# Interface mutations in a minibinder against an IS200-like transposase domain

A tyrosine on an accessible β-strand marks the binding site on the target, a bacterial transposase IS200-like domain-containing protein. A 93-residue minibinder pairs its first strand with that target strand and lays its first helix alongside.

Target sequence: MSTFRQIYYHIVFSTKHRKPVLSIEHEDQLYKYIWGIVKNKNCKLYRINGMPDHIHLFTDLHPAVSLSSFVKDIKVSSNLWIKQSGLFPDFEEWQTGYGAFTYSEREKDMIMSYIKNQKEHHKNESFEVEYKNLLKSNRVEFDEKYLW

Starting design: DEEAAYDAFVDRAFERFRELVESLPDDPDKLTPSLRLPWEEGQPGRAWLAARPADDPAAPPSIVADLEFDPLDPEAGDALDALIDAFFDLVRQ

Predicted structure:
């Protein structure tokens, strides 16, 4: 497929009840583990970052891998890894559900920068506000004159 | 169950979206479509489709469509397919 029709996926999921249990001190070990899961599915993870209560992935998706199975395998395997590692002692489970958003090649740099800067974004903004804004980005009420 | 129905709906939506993106002309100056599906336990399902100028990814979308759905409704998948197809007909114009 040409680069102009390449589809990239931004996936977001949170800890149960958005509890801030993923300490920044140990997050890199979790991110490396998730990177391995994605690689084993023949997908390329371009960026992973997050906060103690949620994770952002930016990845492609191999055509043989369904989106639901991709996310499920990451959640199930990382849940078991977290509990075995002991690095996040207050972690119970992931919240059911996830957000999934597609981006084109031309949007790739913008979304990668957004994900890279997660800690900066959340100095003054909660995950709940961030998530609502991501859901409503294509339905901006002030831009109703552009609807059709 | 509801989670399994939602997973099937998500897979159906993104697979249809991918197929239609692949069918578009290889024209970097046209509209760029996107599909957004939120995660929400205990909420109605929602899908948003938007297309915006390819040369300005920060621009407001020029085409928007959305659907609220019940994953347990046997017609929800067909309704979503119809919405995605209609959205792409507009994108091709």
């Amino acid at each position: 497929m040409s680069t102009f029709r390449q589809i990239y996926y931004h996936i977001v999921f949170s800890t149960k009840h958005r509890k801030p249990v993923l300490s920044i001190e140990h997050e890199d070990q979790l991110y490396k583990y998730i990177w391995g899961i994605v690689k084993n599915k023949n997908c390329k993870l371009y960026r992973i970052n997050g906060m103690p209560d949620h994770i952002h992935l930016f990845t492609d998706l191999h055509p043989a891998v369904s989106l639901s199975s991709f996310v499920k395998d990451i959640k199930v395997s990382s849940n078991l890894w977290i509990k075995q590692s002991g690095l996040f002692p207050d972690f119970e489970e992931w919240q059911t559900g996830y957000g999934a958003f597609t981006y084109s090649e031309r949007e790739k740099d913008m979304i990668m920068s957004y994900i890279k800067n997660q800690k900066e974004h959340h100095k003054n903004e909660s995950f709940e506000v961030e998530y609502k804004n991501l859901l409503k980005s294509n339905r901006v009420e002030f831009d109703e004159k552009y609807l059709w | 169950d509801e989670e399994a129905a939602y997973d099937a709906f998500v897979d159906r939506a993104f697979e249809r979206f991918r197929e239609l993106v692949e069918s578009l002309p290889d024209d970097p100056d046209k509209l760029t479509p996107s599909l957004r599906l939120p995660w929400e336990e205990g909420q109605p399902g929602r899908a948003w489709l938007a297309a915006r100028p390819a040369d300005d990814p920060a621009a407001p979308p020029s085409i928007v469509a959305d659907l609220e759905f019940d994953p347990l409704d046997p017609e929800a998948g067909d309704a979503l397919d119809a919405l995605i197809d209609a959205f792409f007909d507009l994108v091709r114009q």

All structures and changes in binding described here come from computation, not experiment. Each mutant is made from the best design so far and compared with it.

## Helix 1 and the loop after strand 2

F14W enlarges a helix 1 phenylalanine that sits among target residues Y9, L67, A100 and T102. Computed binding goes down sharply. The mutant cannot be placed reliably on the target, which suggests that the pocket has no room for an indole ring.

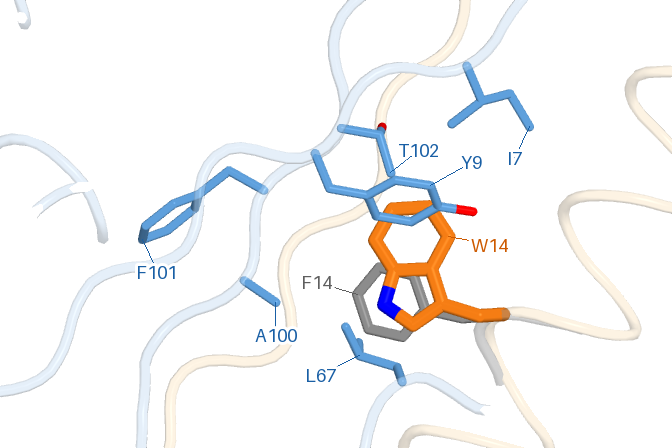
F14W laid onto the earlier pose, with the old side chain gray, the new one orange and target residues, including Y9, L67, A100 and T102, blue. In every panel, a dashed line is a polar contact in that particular model; some don't hold up in repeat predictions, and the text doesn't count them.

P57N replaces a loop proline that rests against target E107. The mutant comes out behind in the prediction. The asparagine only grazes target R106 and E107, and the loop may also miss the rigidity of the proline ring.

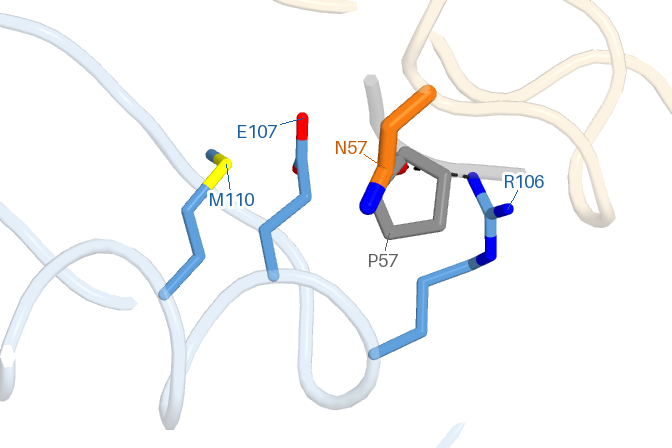
P57N beside target R106, E107 and M110.

F14H puts histidine in place of the ring held by target Y9, L67, A100 and T102. This is expected to hurt binding severely, and no dependable bound arrangement emerges. Histidine is smaller and more polar than phenylalanine, so, taken with F14W, the result suggests a pocket that selects for both size and hydrophobicity. F14 stays.

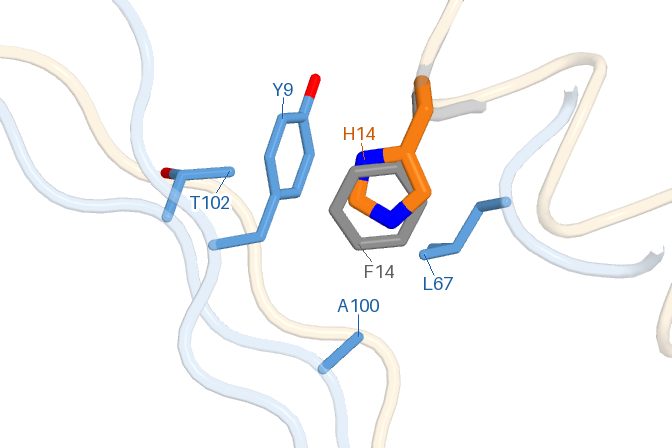
F14H laid onto the earlier pose, among target Y9, L67, A100 and T102.

## The binder's sheet

L37I alters a strand 1 residue whose backbone hydrogen-bonds to the backbone of target A100. The mutant comes out ahead in the prediction, and L37I is carried forward. The pairing persists, and binder D11 adds packing against target S68. Isoleucine branches at its β-carbon and favors an extended backbone, so it probably steadies the strand.

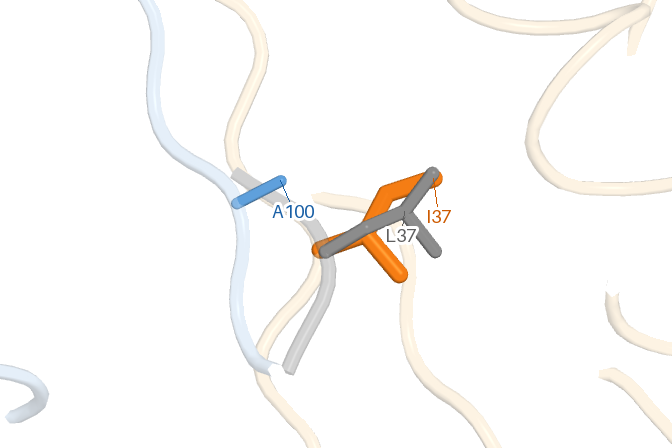
L37I opposite target A100.

R36P, one position earlier, replaces an arginine that lies against target F101 and N138 and hydrogen-bonds to the latter. Computed binding falls steeply, leaving no trustworthy model of the complex. Proline removes the long side chain and the backbone NH, and it likely distorts the pairing strand.

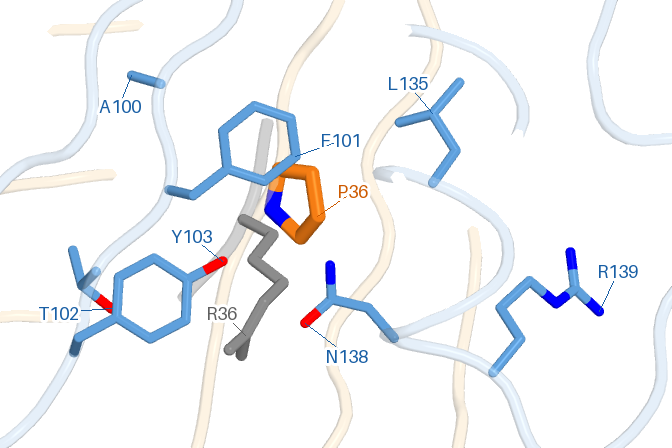
R36P with nearby target residues, including F101, T102 and N138.

V64F changes a strand 3 valine that touches target L147 in the starting design but has no stable contact in the best design so far. The mutation is expected to hurt. Phenylalanine finds no lasting partner either, although binder D11 gains contact with target S66. The contacts do not explain the loss.

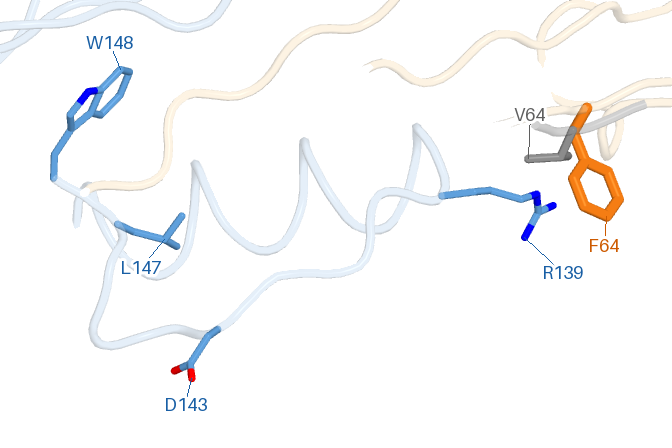
V64F with target R139, D143, L147 and W148.

I37N makes a polar residue of the isoleucine paired with target A100. In the prediction, this mutant comes out behind. The backbone pairing survives, but the binder shifts: its R36 no longer packs against target N138, and its W39 loses a backbone hydrogen bond to target Y131. The order of isoleucine, leucine and asparagine is consistent with a preference for hydrophobic strand formers, and I37 stays.

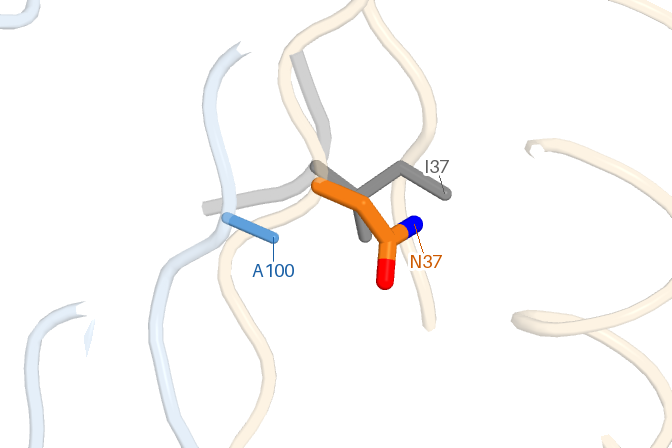
I37N opposite target A100.

W39N replaces a strand 1 tryptophan that covers target Q95, T96, G97 and Y98 and makes the backbone hydrogen bond to target Y131. Computed binding goes down. Asparagine retains only the contact with target Y98, presumably because it is too small to span that stretch.

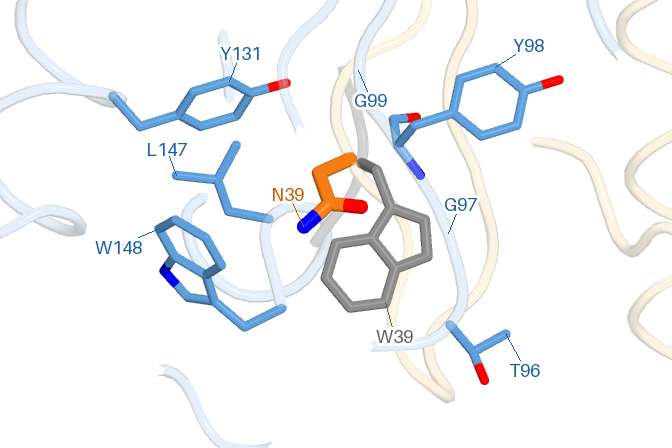
W39N with target residues including T96, G97, Y98 and Y131.

## Helix 1 and strands 2 and 3

V10A shortens a helix 1 valine that touches target Y98 in the best design so far. The mutant comes out far behind in the prediction, with no well-defined position on the target. A lone methyl group probably leaves a gap where the helix needs nonpolar bulk.

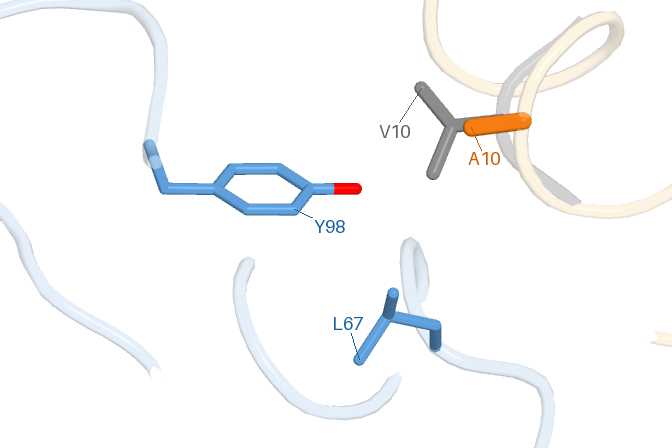
V10A laid onto the earlier pose, near target L67 and Y98.

A50L enlarges a strand 2 alanine that has no consistent contact with the target. Computed binding goes up, and A50L joins L37I in the best design so far. The leucine merely brushes target N138, which hardly accounts for the gain. It may instead stabilize the binder's own sheet.

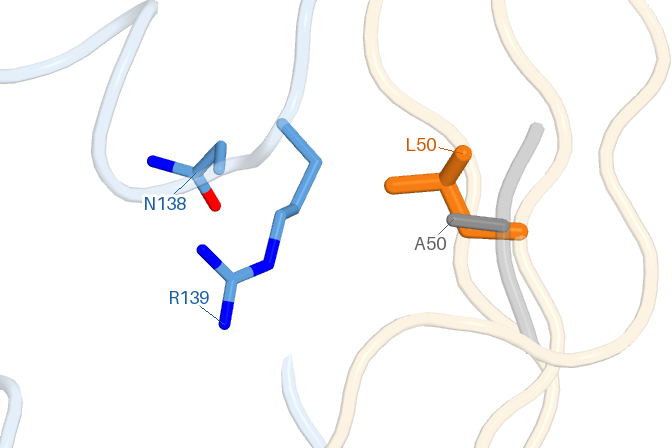
A50L near target N138 and R139.

D66P replaces a strand 3 aspartate that also lacks a regular partner on the target. The mutation is expected to hurt and is not kept. Proline makes no steady contact either, while binder R52 gains a salt bridge to target E107. The cost may therefore be internal, since proline fits poorly into most strands.

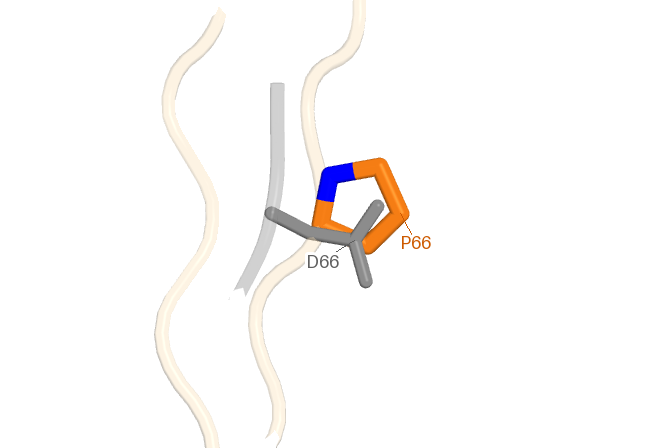
D66P, with no target residue close enough to be drawn.

D11Y exchanges a helix 1 aspartate that hydrogen-bonds to the backbone of target L67 and S68 and to the S68 side chain. Computed binding goes down by a wide margin. Tyrosine leans on target S66 and makes none of those bonds, although binder P25 gains a backbone hydrogen bond to target R5. The carboxylate probably caps the exposed NH groups at the start of the target helix, a role that a bulky ring fills poorly.

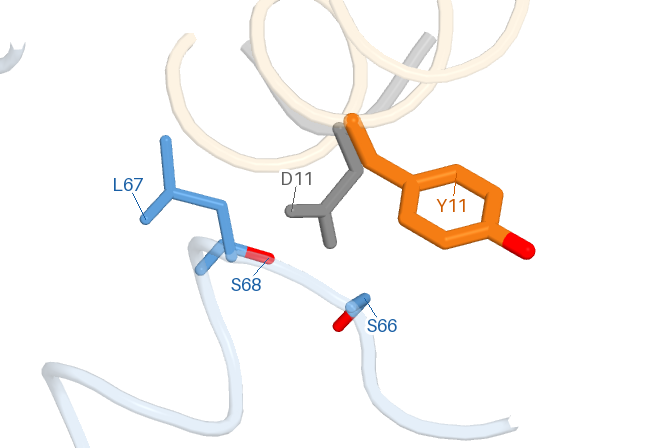
D11Y beside target S66, L67 and S68.

D7S, one helical turn earlier, shortens an aspartate lying against target S68. This mutant comes out behind in the prediction. Serine scarcely reaches S68, and contacts rearrange around strand 1. Binder W39 and E41 gain backbone pairing with target Y98 and T96, and binder E40 forms a salt bridge with target R18. However, binder R36 loses its hydrogen bond to target T102, and W39 loses its packing on target Y98 and its bond to target Y131. With such mixed changes, the cause is unclear.

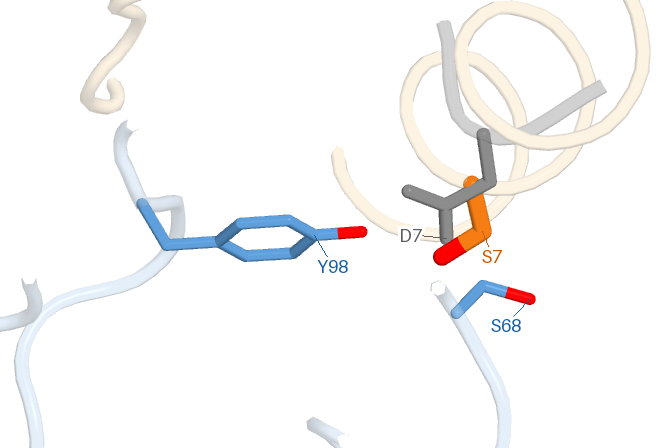
D7S near target S68 and Y98.

## Strand 1 and its surroundings

R36P is now made in the design carrying both L37I and A50L. Here the arginine contacts target F101, Y103, N138 and V140, and hydrogen-bonds to target N138 and the T102 backbone. The mutation is again expected to hurt greatly. As before, the complex cannot be modelled with confidence, and lost arginine contacts cannot be separated from a distorted strand as the cause.

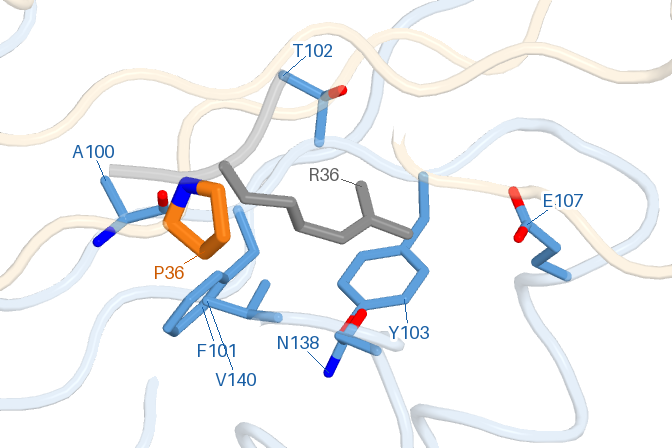
R36P laid onto the earlier pose, with target residues including F101, T102, Y103, N138 and V140.

P38V replaces a strand 1 proline that touches target L135. The mutation is expected to help, and it is carried forward. Valine settles against target G99 and F101, while binder W39 gains backbone pairing with target Y98. Binder D7 also gains a hydrogen bond to that tyrosine, and binder E40 a salt bridge to target R18. In exchange, binder V10 leaves target Y98, and binder R36 releases target T102 and Y103. Valine restores a backbone NH and suits a β-strand, which plausibly lets the pairing extend.

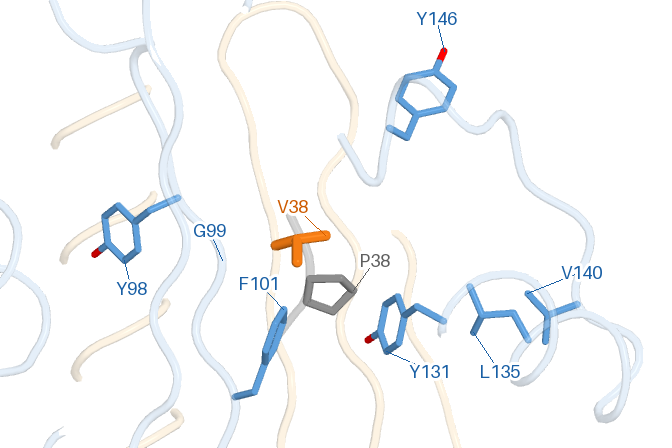
P38V with target residues including Y98, G99, F101 and L135.

Y6L changes a helix 1 tyrosine that rests on target Y98 and hydrogen-bonds to its backbone. Computed binding is essentially unchanged, so Y6 stays. Leucine makes only glancing contact with Y98, and the binder shifts. Its D7 trades the bond to target Y98 for a salt bridge with target K72, its L31 and V38 reach target Y146 and Y131, and its E22 leaves target M1. These gains and losses may cancel.

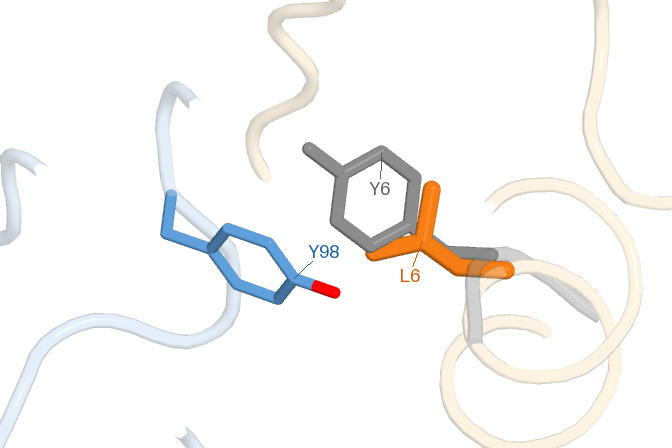
Y6L beside target Y98.

E41D shortens a glutamate in the loop after strand 1, which forms a salt bridge with target K16 and holds target T96 through packing and hydrogen bonds. The mutant comes out about level in the prediction and is not adopted. Aspartate keeps the salt bridge, packing and backbone pairing, while a hydrogen bond moves from target T96 to Q95. Either acidic side chain appears to serve.

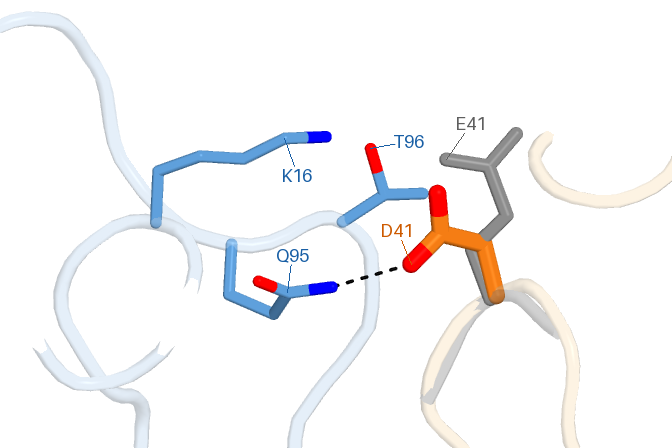
E41D with target K16, Q95 and T96.

V10M lengthens the helix 1 valine, which now sits against target L67. Computed binding holds about steady, and V10 is retained. Methionine reaches both L67 and Y98 on the target, but binder D7 loses its bond to Y98 and binder E22 its contact with target M1. Together with V10A, this suggests that the position needs some nonpolar bulk but gains little from more.

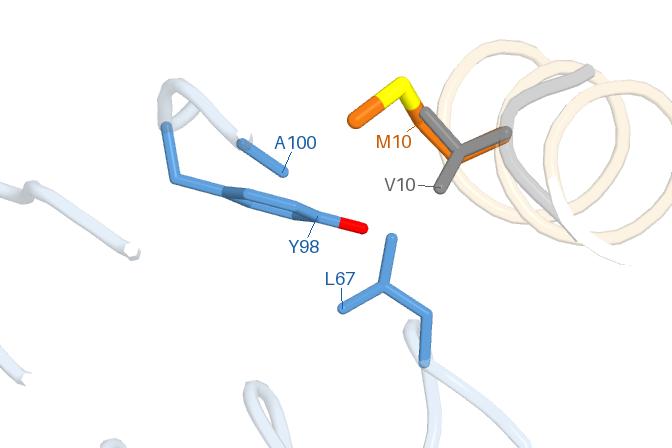
V10M among target L67, Y98 and A100.

## The assembled interface

The best design overall carries L37I, P38V and A50L, and it comes out far ahead of the starting design in the prediction, with a confidently modelled interface.

Final design: DEEAAYDAFVDRAFERFRELVESLPDDPDKLTPSLRIVWEEGQPGRAWLLARPADDPAAPPSIVADLEFDPLDPEAGDALDALIDAFFDLVRQ

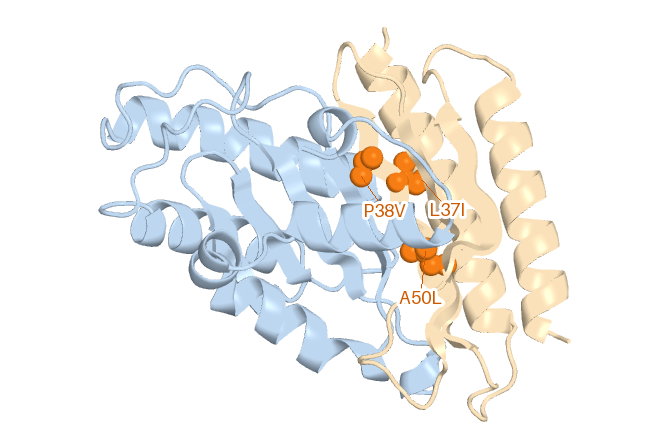
The whole final complex, with the target pale blue, the binder pale orange and the side chains changed by L37I, P38V and A50L as orange spheres.

The predictions favor a binder with a regular strand paired along target Y98 to T102. On that strand they prefer β-branched hydrophobic residues at 37 and 38, and the broad ring of W39 over a small polar side chain. Either acid suits binder position 41, opposite target K16, and leucine is preferred to alanine at 50.

On binder helix 1, they favor phenylalanine at 14 for the pocket by target Y9 and L67, aspartates at 7 and 11 near target S68, and a nonpolar residue at least as large as valine at 10. Position 6 accepts tyrosine or leucine. The predictions argue against a larger or more polar ring at 14, a bulky replacement for D11, and proline at strand positions 36, 38 and 66, although proline is preferred to asparagine in the loop at 57.